The binder, a nanobody, covered a patch of strands and an adjoining short helix on leucine--tRNA ligase from Euteleostomi, whose sequence here may represent a single domain. The strands offered mostly leucine and phenylalanine side chains, while the helix was more polar. All structures and binding outcomes described here were predicted by computer, and none was measured.

Target sequence: QASERVILHCAEYEDAVATLSIMLAPMAPHIASEIWKGLSHIPNKLCTHHRWDLDVLQQPWPTVDPEYLQQPDIVDMTVLINNKFCGKVGVPQQVARDAEVIRELVLQSKLGSEYLQGRTITKFFLSPRTALVNFLVQE

Starting nanobody: QVQLVESGGGLVQAGGSLRLSCAASGSDVSNYVMGWYRQAPGKQRELVAAIFNKLPLKYADSVKGRFTLSRDNAKNTVYLQMNSLKPEDTAVYYCNVESENDYWGQGTQVTVSS

Structure prediction before any mutation:
């Protein structure tokens, strides 16, 4: 037996391939049909919302789960350079405590390009609960 | 490496005042947000006040107007002046340097009797 845990672990992959085949069908119907045919014959289907008994062109067009349309929470990170306010950079809440990610996000931002590009950063300090980052740069 | 040493806690009657001190060691402490947190029995630890350099950034609504946070850069020490104390202010007060790896003091007990 393939473990039920292994099969469940692959469910998102099965759905992704199935969805890709549906979206490909208007542009490449023979290829999409071949992919779908192969996929539909795999036993023990994990995704139950597809009509595996029907051809790819008979499937409804995919819809986006409304959950994925919601934007992640954004934290306005206050950026200081040499202890002076420089501006704010929006960062995802999920990374707001990760100093290395915050450093890179600020460096890649418009603020980073304008005020940090080409400057030697000697030290970097993140205060995550206050959403404050302080770059010490060489003058 | 940051070390934090709190002092100034104790027993005080309602309406009284206390001044908490947090002496910090470490060359980079002024580049972080520092603050005071408190934890009463059976409650979660909560922010009381936060400061960056000499600029107070926040006060909890329950202490606004009664508590004042300040910093003496020469002594690398943060002070929490607590006036008009209420029994509800009874808690262990913790000094904090806010960073990815947070630095905390051991805490100092403040008890406000009626």
């Amino acid at each position: 037996q393939a473990s039920e845990r292994v099969i469940l672990h692959c469910a998102e992959y099965e759905d992704a391939v199935a969805t890709l085949s549906i979206m490909l069908a208007p542009m490449a119907p023979h290829i999409a049909s071949e992919i779908w045919k192969g996929l539909s014959h795999i036993p023990n289907k994990l995704c139950t919302h597809h009509r595996w008994d029907l051809d790819v062109l008979q499937q409804p067009w995919p819809t986006v789960d409304p959950e994925y349309l919601q934007q992640p929470d954004i934290v306005d990170m206050t950026v200081l350079i040499n202890n002076k306010f420089c501006g704010k950079v929006g960062v995802p809440q999920q990374v707001a405590r990760d100093a290395e990610v915050i450093r890179e996000l600020v460096l890649q931002s418009k603020l980073g390009s304008e005020y940090l590009q080409g400057r030697t950063i000697t030290k970097f300090f993140l205060s995550p609960r206050t959403a404050l980052v302080n770059f010490l740069v060489q003058e | 490496q940051v070390q934090l040493v709190e002092s100034g806690g104790g027993l005080v009657q309602a309406g009284g005042s206390l001044r908490l001190s947090c002496a910090a060691s470490g060359s980079d402490v002024s580049n972080y947000v520092m603050g005071w947190y408190r934890q009463a029995p059976g409650k979660q630890r909560e922010l009381v006040a936060a400061i960056f350099n000499k600029l107070p950034l926040k006060y909890a609504d329950s202490v606004k107007g009664r508590f004042t946070l300040s910093r003496d850069n020469a002594k690398n020490t943060v002070y929490l002046q607590m006036n008009s104390l209420k029994p509800e202010d009874t808690a262990v007060y913790y000094c904090n340097v806010e960073s990815e790896n947070d630095y905390w003091g051991q805490g100092t007990q403040v008890t406000v009797s009626s």

Numbering runs sequentially along each chain and follows no antibody scheme. Each candidate was made from the working design, the best one up to that point.

## Candidate 1: position 33

Histidine went in place of Val33 in CDR1, which lay against target Ser127, Thr130 and Leu132 and made a backbone hydrogen bond to Ser127. Swapped into the working design, it impaired predicted binding. No reliable pose emerged, perhaps because the ring was too bulky for this spot.

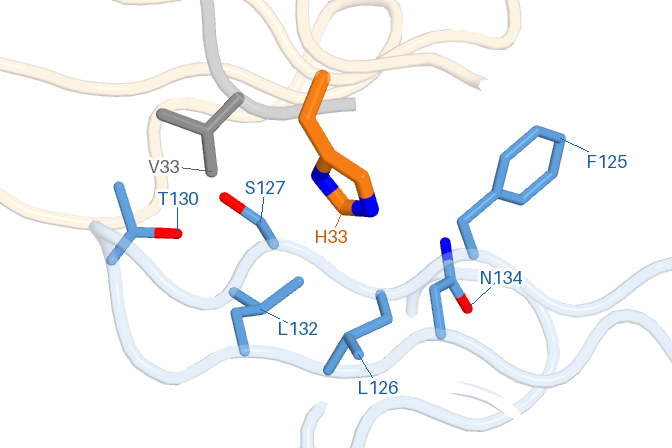
Histidine in place of Val33 near target Ser127, Thr130 and Leu132, with the old side chain gray, the new one orange and the target blue. Throughout, dashed lines are the polar contacts of just the one model drawn; the discussion ignores those that don't recur across predictions.

## Candidate 2: position 30

Glycine went in place of Ser30, a CDR1 residue that only grazed target Asn83. Predicted affinity improved, and the edit was kept. Glycine made no lasting contact, so the interface did not explain the gain, though a more flexible loop may have helped.

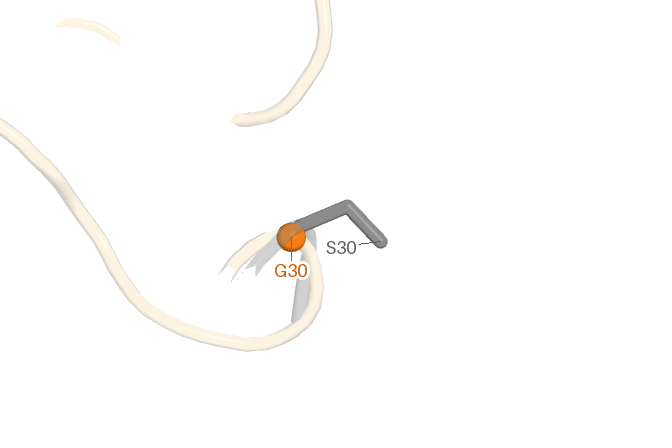
Glycine in place of Ser30, with no target residue near enough to draw.

## Candidate 3: positions 57, 96 and 100

This candidate put proline in place of Leu57, tyrosine in place of Asn96 and aspartate in place of Glu100. On the target, Leu57 had brushed Thr130, Asn96 had hydrogen-bonded to Arg129, and Glu100 to Arg97 and Ala99. I read the prediction as a large loss for binding. The nanobody could not be placed reliably, and no single edit could be blamed.

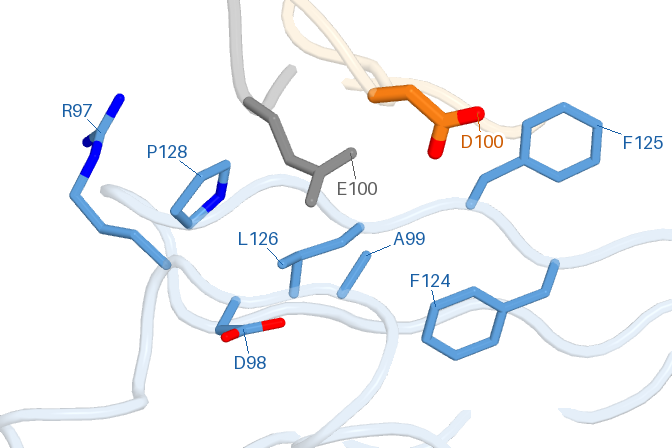
Aspartate in place of Glu100, overlaid on the earlier pose beside target Arg97, Asp98 and Ala99.

## Candidate 4: positions 31, 32, 52 and 98

Tyrosine went in place of Asn31 and glutamate in place of Tyr32, both neighbours of target Phe125. Threonine replaced Phe52, which rested on target Leu80 and Leu132, and glutamine replaced Glu98, which hydrogen-bonded to target Ser127, Arg129 and Thr130. Versus the working design, this was predicted to bind far worse. There was no dependable pose, possibly because two aromatic contacts and a charge went together.

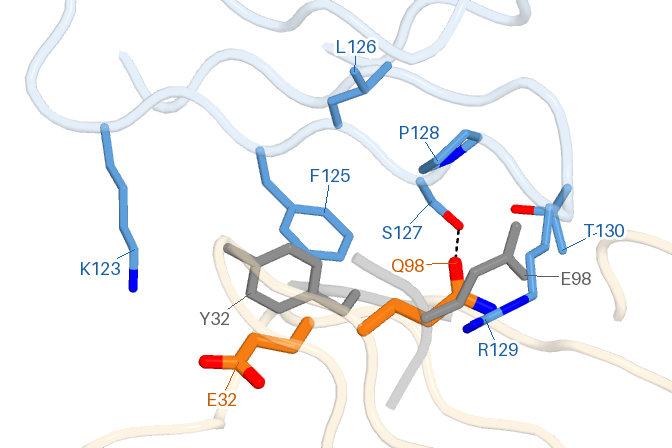
Glutamine in place of Glu98 and glutamate in place of Tyr32, near target Phe125, Ser127 and Arg129.

## Candidate 5: positions 28, 52 and 98

Glycine went in place of Asp28, the salt-bridge partner of target Lys123. Leucine replaced Phe52 over the target's strands, and tyrosine replaced Glu98 at its helix. Together the edits severely impaired predicted binding. The pose was unresolved; tyrosine would be a poor mimic of the carboxylate, but that edit was not isolated.

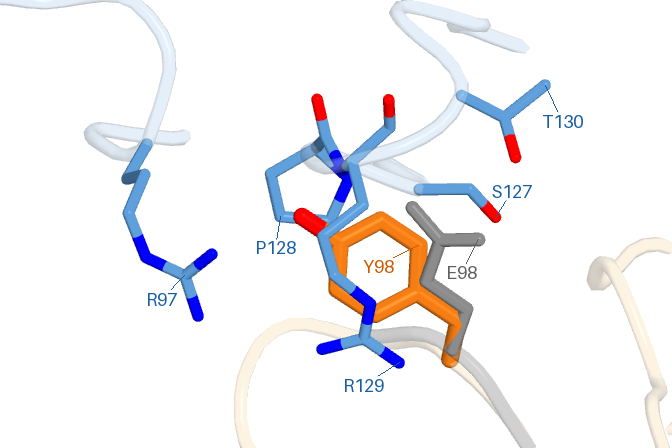
Tyrosine in place of Glu98, overlaid on the earlier pose near target Ser127, Arg129 and Thr130.

## Candidate 6: position 32

Asparagine went in place of Tyr32, whose ring lay on target Phe125 and Leu126. Predicted affinity diminished. Asparagine found no steady partner, and binder Val33 and Glu98 both lost their backbone hydrogen bonds to target Ser127, although CDR2 gained some packing. The ring probably helped seat its neighbours against the strand.

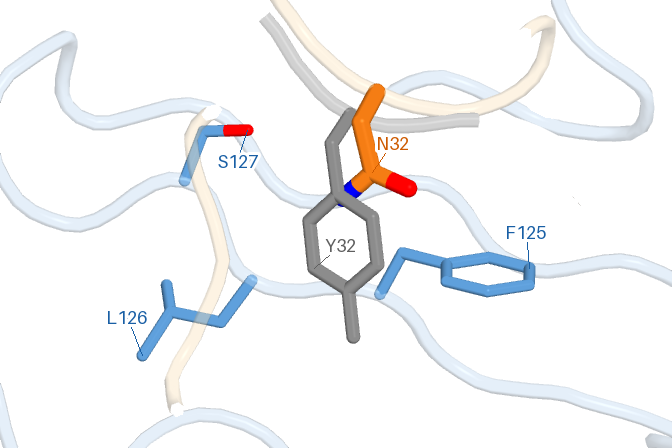
Asparagine in place of Tyr32, beside target Phe125, Leu126 and Ser127.

## Candidate 7: positions 31, 99 and 100

Serine went in place of Asn31, which touched target Phe125, and leucine in place of Ser99, which skimmed target Arg97, Leu126 and Pro128. Aspartate replaced Glu100, close to target Asp98. To my eye, this was a large predicted loss. Without a trustworthy pose, the contacts could not say why.

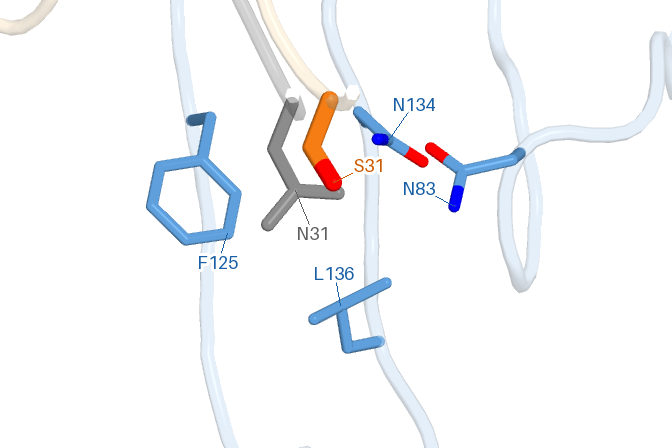
Serine in place of Asn31, overlaid on the earlier pose near target Asn83, Phe125 and Asn134.

## Candidate 8: positions 31, 98 and 102

Phenylalanine went in place of Asn31 beside target Phe125, aspartate in place of Glu98 at the helix, and tyrosine in place of Asp102, which formed a salt bridge with target Arg129. The candidate was computed to bind far worse than the working design. It had no settled pose, and shortening one acid while removing the other may have undone CDR3's hold on the helix.

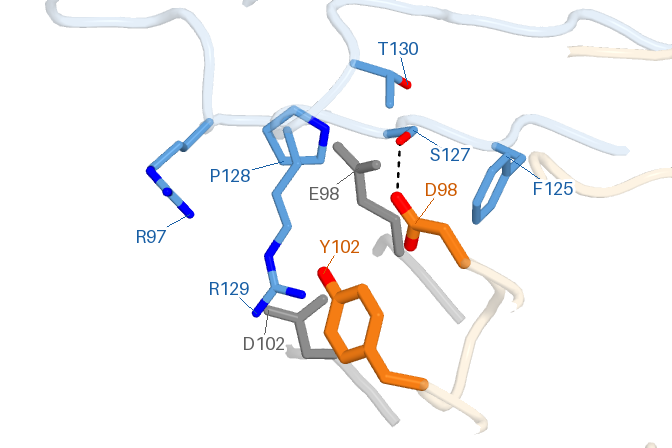
Aspartate in place of Glu98 and tyrosine in place of Asp102, near target Arg97, Arg129 and Thr130.

## Candidate 9: positions 32, 52, 98 and 99

Arginine went in place of Tyr32 and valine in place of Phe52, the rings on the target's strands. Near its helix, serine replaced Glu98 and proline replaced Ser99. Introduced together, they sharply impaired modelled binding. No credible pose remained, and with all three loops altered the cause could not be assigned.

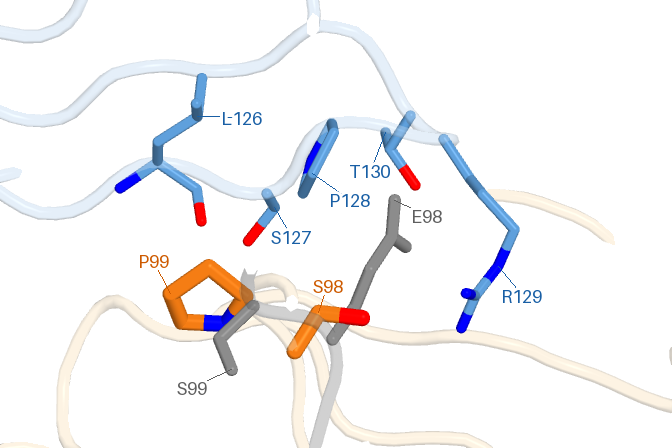
Serine in place of Glu98 and proline in place of Ser99, overlaid on the earlier pose along target Leu126 to Thr130.

## Candidate 10: position 102

Glutamate went in place of Asp102, the CDR3 acid paired with target Arg129. Predicted affinity fell steeply, and the pose became uncertain. Since the charge was unchanged, the salt bridge or the loop around it probably depended on aspartate's shorter reach.

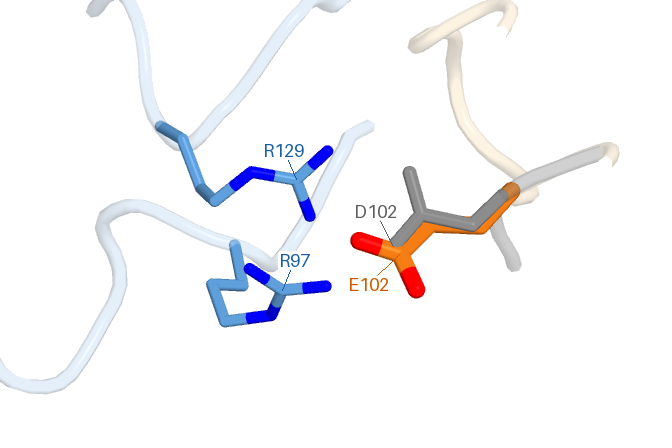
Glutamate in place of Asp102, overlaid on the earlier pose near target Arg97 and Arg129.

## Candidate 11: position 96

Serine went in place of Asn96, which hydrogen-bonded to target Arg129 from CDR3. As I saw it, this was a loss for predicted binding. Serine kept a hydrogen bond to that arginine and binder Trp104 came to rest against it, so the contacts did not account for the decline.

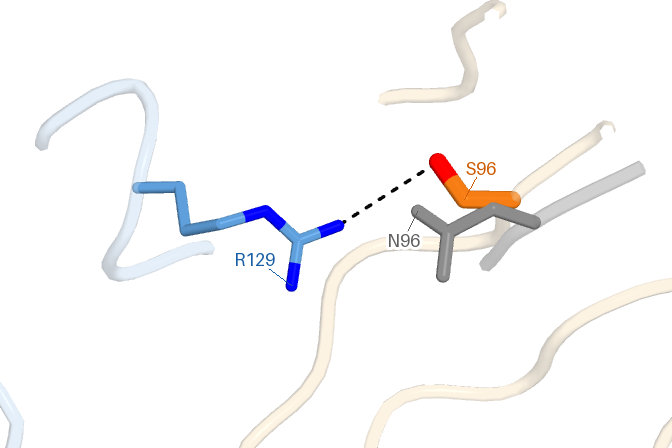
Serine in place of Asn96, beside target Arg129.

## Candidate 12: positions 33, 52, 54 and 100

Prolines went in place of Val33, Phe52 and Glu100, and aspartate in place of Lys54, which had no steady contact. The valine had sat on target Ser127, Thr130 and Leu132, the phenylalanine on Leu80 and Leu132, and the glutamate beside the like-charged Asp98. Versus the working design, this was predicted to bind better, and all four edits were carried forward.

Pro33 still touched target Ser127, Pro52 made only glancing contact, and Pro100 lay on target Leu126. Asp54 reached target Lys84 and the Phe85 backbone, while binder Asn31 gained target Asn134 and Leu136. These contacts or relief of the charge repulsion may have helped, but the edits were not separated.

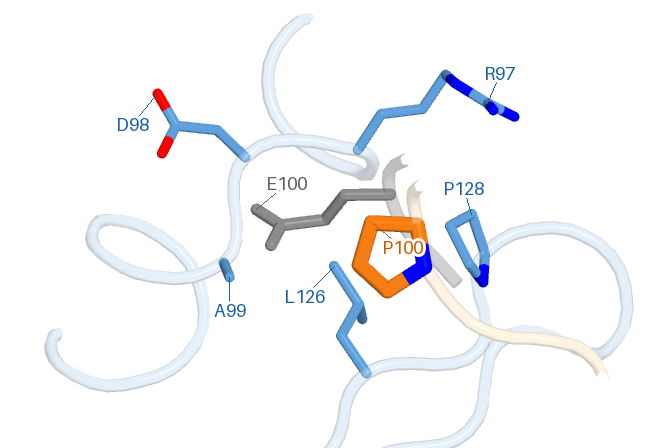
Proline in place of Glu100, near target Arg97, Asp98 and Leu126.

## Candidate 13: positions 32, 53, 98 and 102

Asparagine went in place of Tyr32, on target Phe125, and tyrosine in place of Asn53, which met target Leu80 and Asn83. Lysine replaced Glu98 and arginine replaced Asp102, both partners of target Arg129. In the working design, this set badly impaired predicted binding. No reliable pose was found, and positive charges around the target's arginine were a plausible cause.

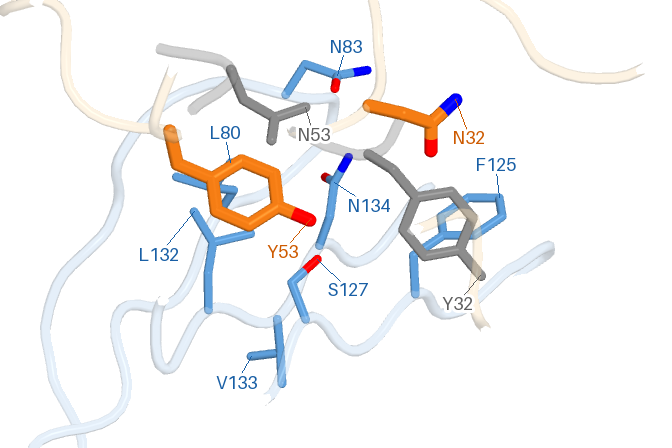
Tyrosine in place of Asn53 and asparagine in place of Tyr32, overlaid on the earlier pose near target Leu80, Asn83 and Phe125.

## Candidate 14: position 102

Phenylalanine went in place of Asp102, still paired with target Arg129. Expected affinity was greatly diminished, and the nanobody had no well-defined placement. A ring cannot form that salt bridge, and taken with the glutamate result this suggested that both charge and size mattered.

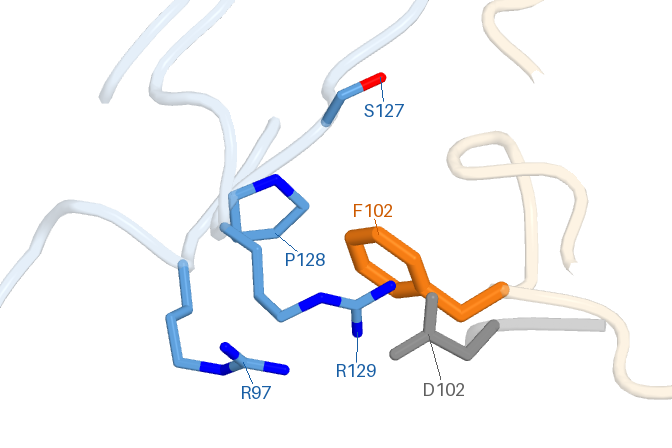
Phenylalanine in place of Asp102, overlaid on the earlier pose near target Arg97, Pro128 and Arg129.

## Candidate 15: position 99

Threonine went in place of Ser99, which lightly touched target Leu126 and Pro128. I took the prediction as a gain for binding, and the edit was kept. Threonine's contacts were just as faint, but neighbouring Pro100 gained a backbone hydrogen bond to target Arg97. The branched side chain may have adjusted CDR3's shape.

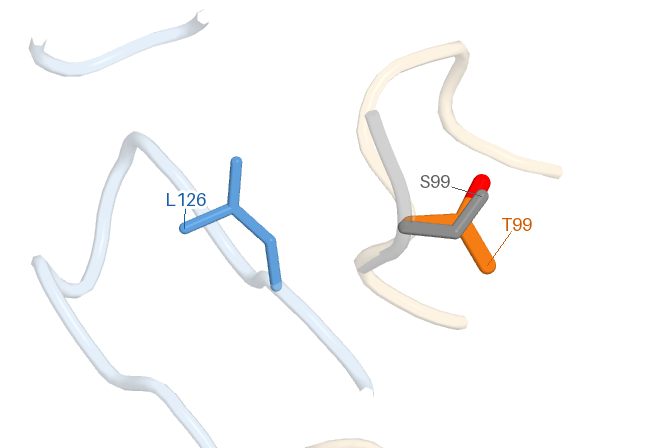
Threonine in place of Ser99, beside target Leu126.

## Candidate 16: position 52

Phenylalanine returned in place of Pro52, which scarcely reached target Thr130 and Leu132. It was predicted to bind worse than the working design. The ring met target Leu80 and Asn83, but binder Asn53 lost its contacts with both, suggesting that the two side chains competed in this pose.

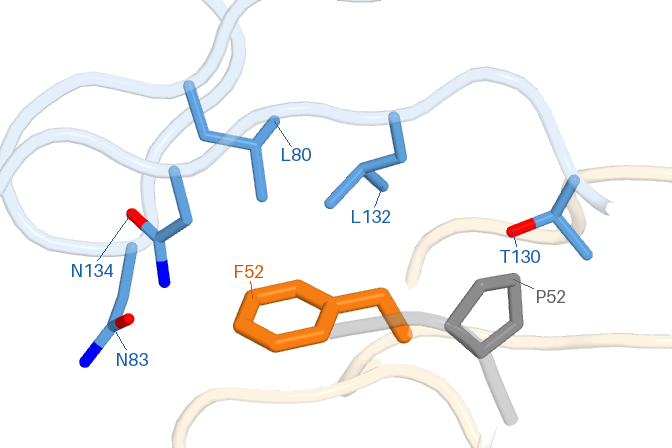
Phenylalanine in place of Pro52, near target Leu80, Asn83 and Leu132.

## Candidate 17: positions 32, 52 and 99

Phenylalanines went in place of Tyr32, on target Phe125, and Pro52, at the edge of target Leu132. Serine replaced Thr99, which grazed target Leu126 and Pro128. Swapped in together, they boosted predicted binding and were kept.

The pose shifted. Phe32 stayed on target Phe125, Phe52 now spanned target Leu80, Asn83 and Leu132, and Ser99 had no steady contact. Binder Tyr37 packed against target Arg129, and binder Lys58 hydrogen-bonded to that arginine's backbone. Since Phe52 alone had been a loss, the gain apparently needed one or both accompanying edits.

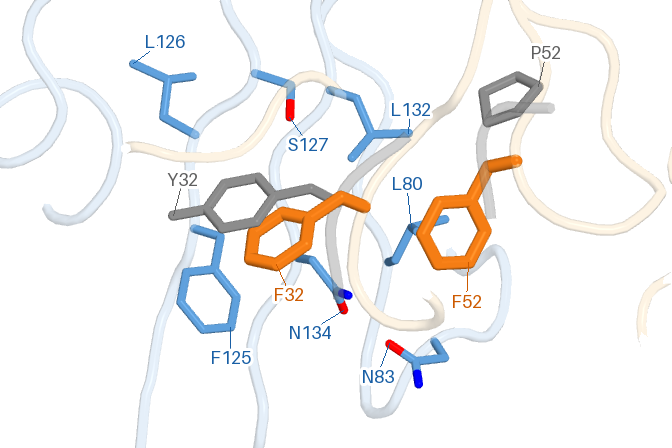
Phenylalanines in place of Pro52 and Tyr32, near target Leu80, Phe125 and Leu132.

## The final design

Candidate 17 was the best overall, predicted to bind far better than the start and with a confidently modelled interface. It differed from the start by Gly30, Phe32, Pro33, Asp54 and Pro100.

Final sequence: QVQLVESGGGLVQAGGSLRLSCAASGSDVGNFPMGWYRQAPGKQRELVAAIFNDLPLKYADSVKGRFTLSRDNAKNTVYLQMNSLKPEDTAVYYCNVESPNDYWGQGTQVTVSS

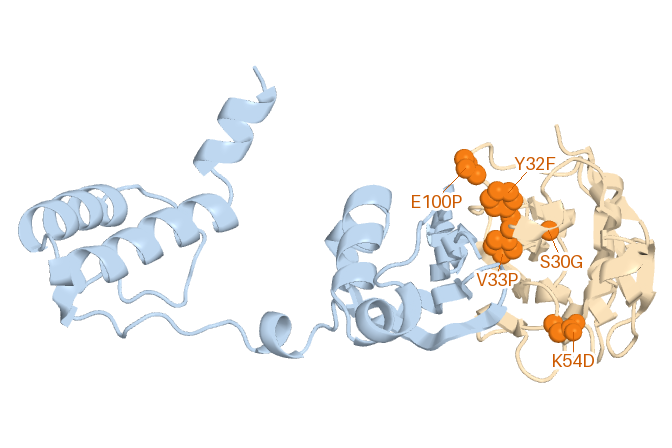
The final complex, with the target pale blue, the binder pale orange and side chains that differ from the start as orange spheres.

## What this target wanted

The predictions favored a precise polar grip on target Arg129 and Thr130, supplied by binder Tyr37, Asn96, Glu98 and Asp102. The evidence was clearest for Asp102, where even glutamate was a large loss. Every candidate lacking Glu98 also fared far worse, although it was never changed alone.

Over the strands, they favored an aromatic ring at binder position 32 against target Phe125, and a compact valine or proline at 33 against target Ser127. Position 52 could be phenylalanine on target Leu80 and Leu132, or proline, depending on the surrounding sequence. They argued against histidine at 33, a small polar residue at 32, a shorter side chain at 96, and any change in the length or charge of the acids facing target Arg129.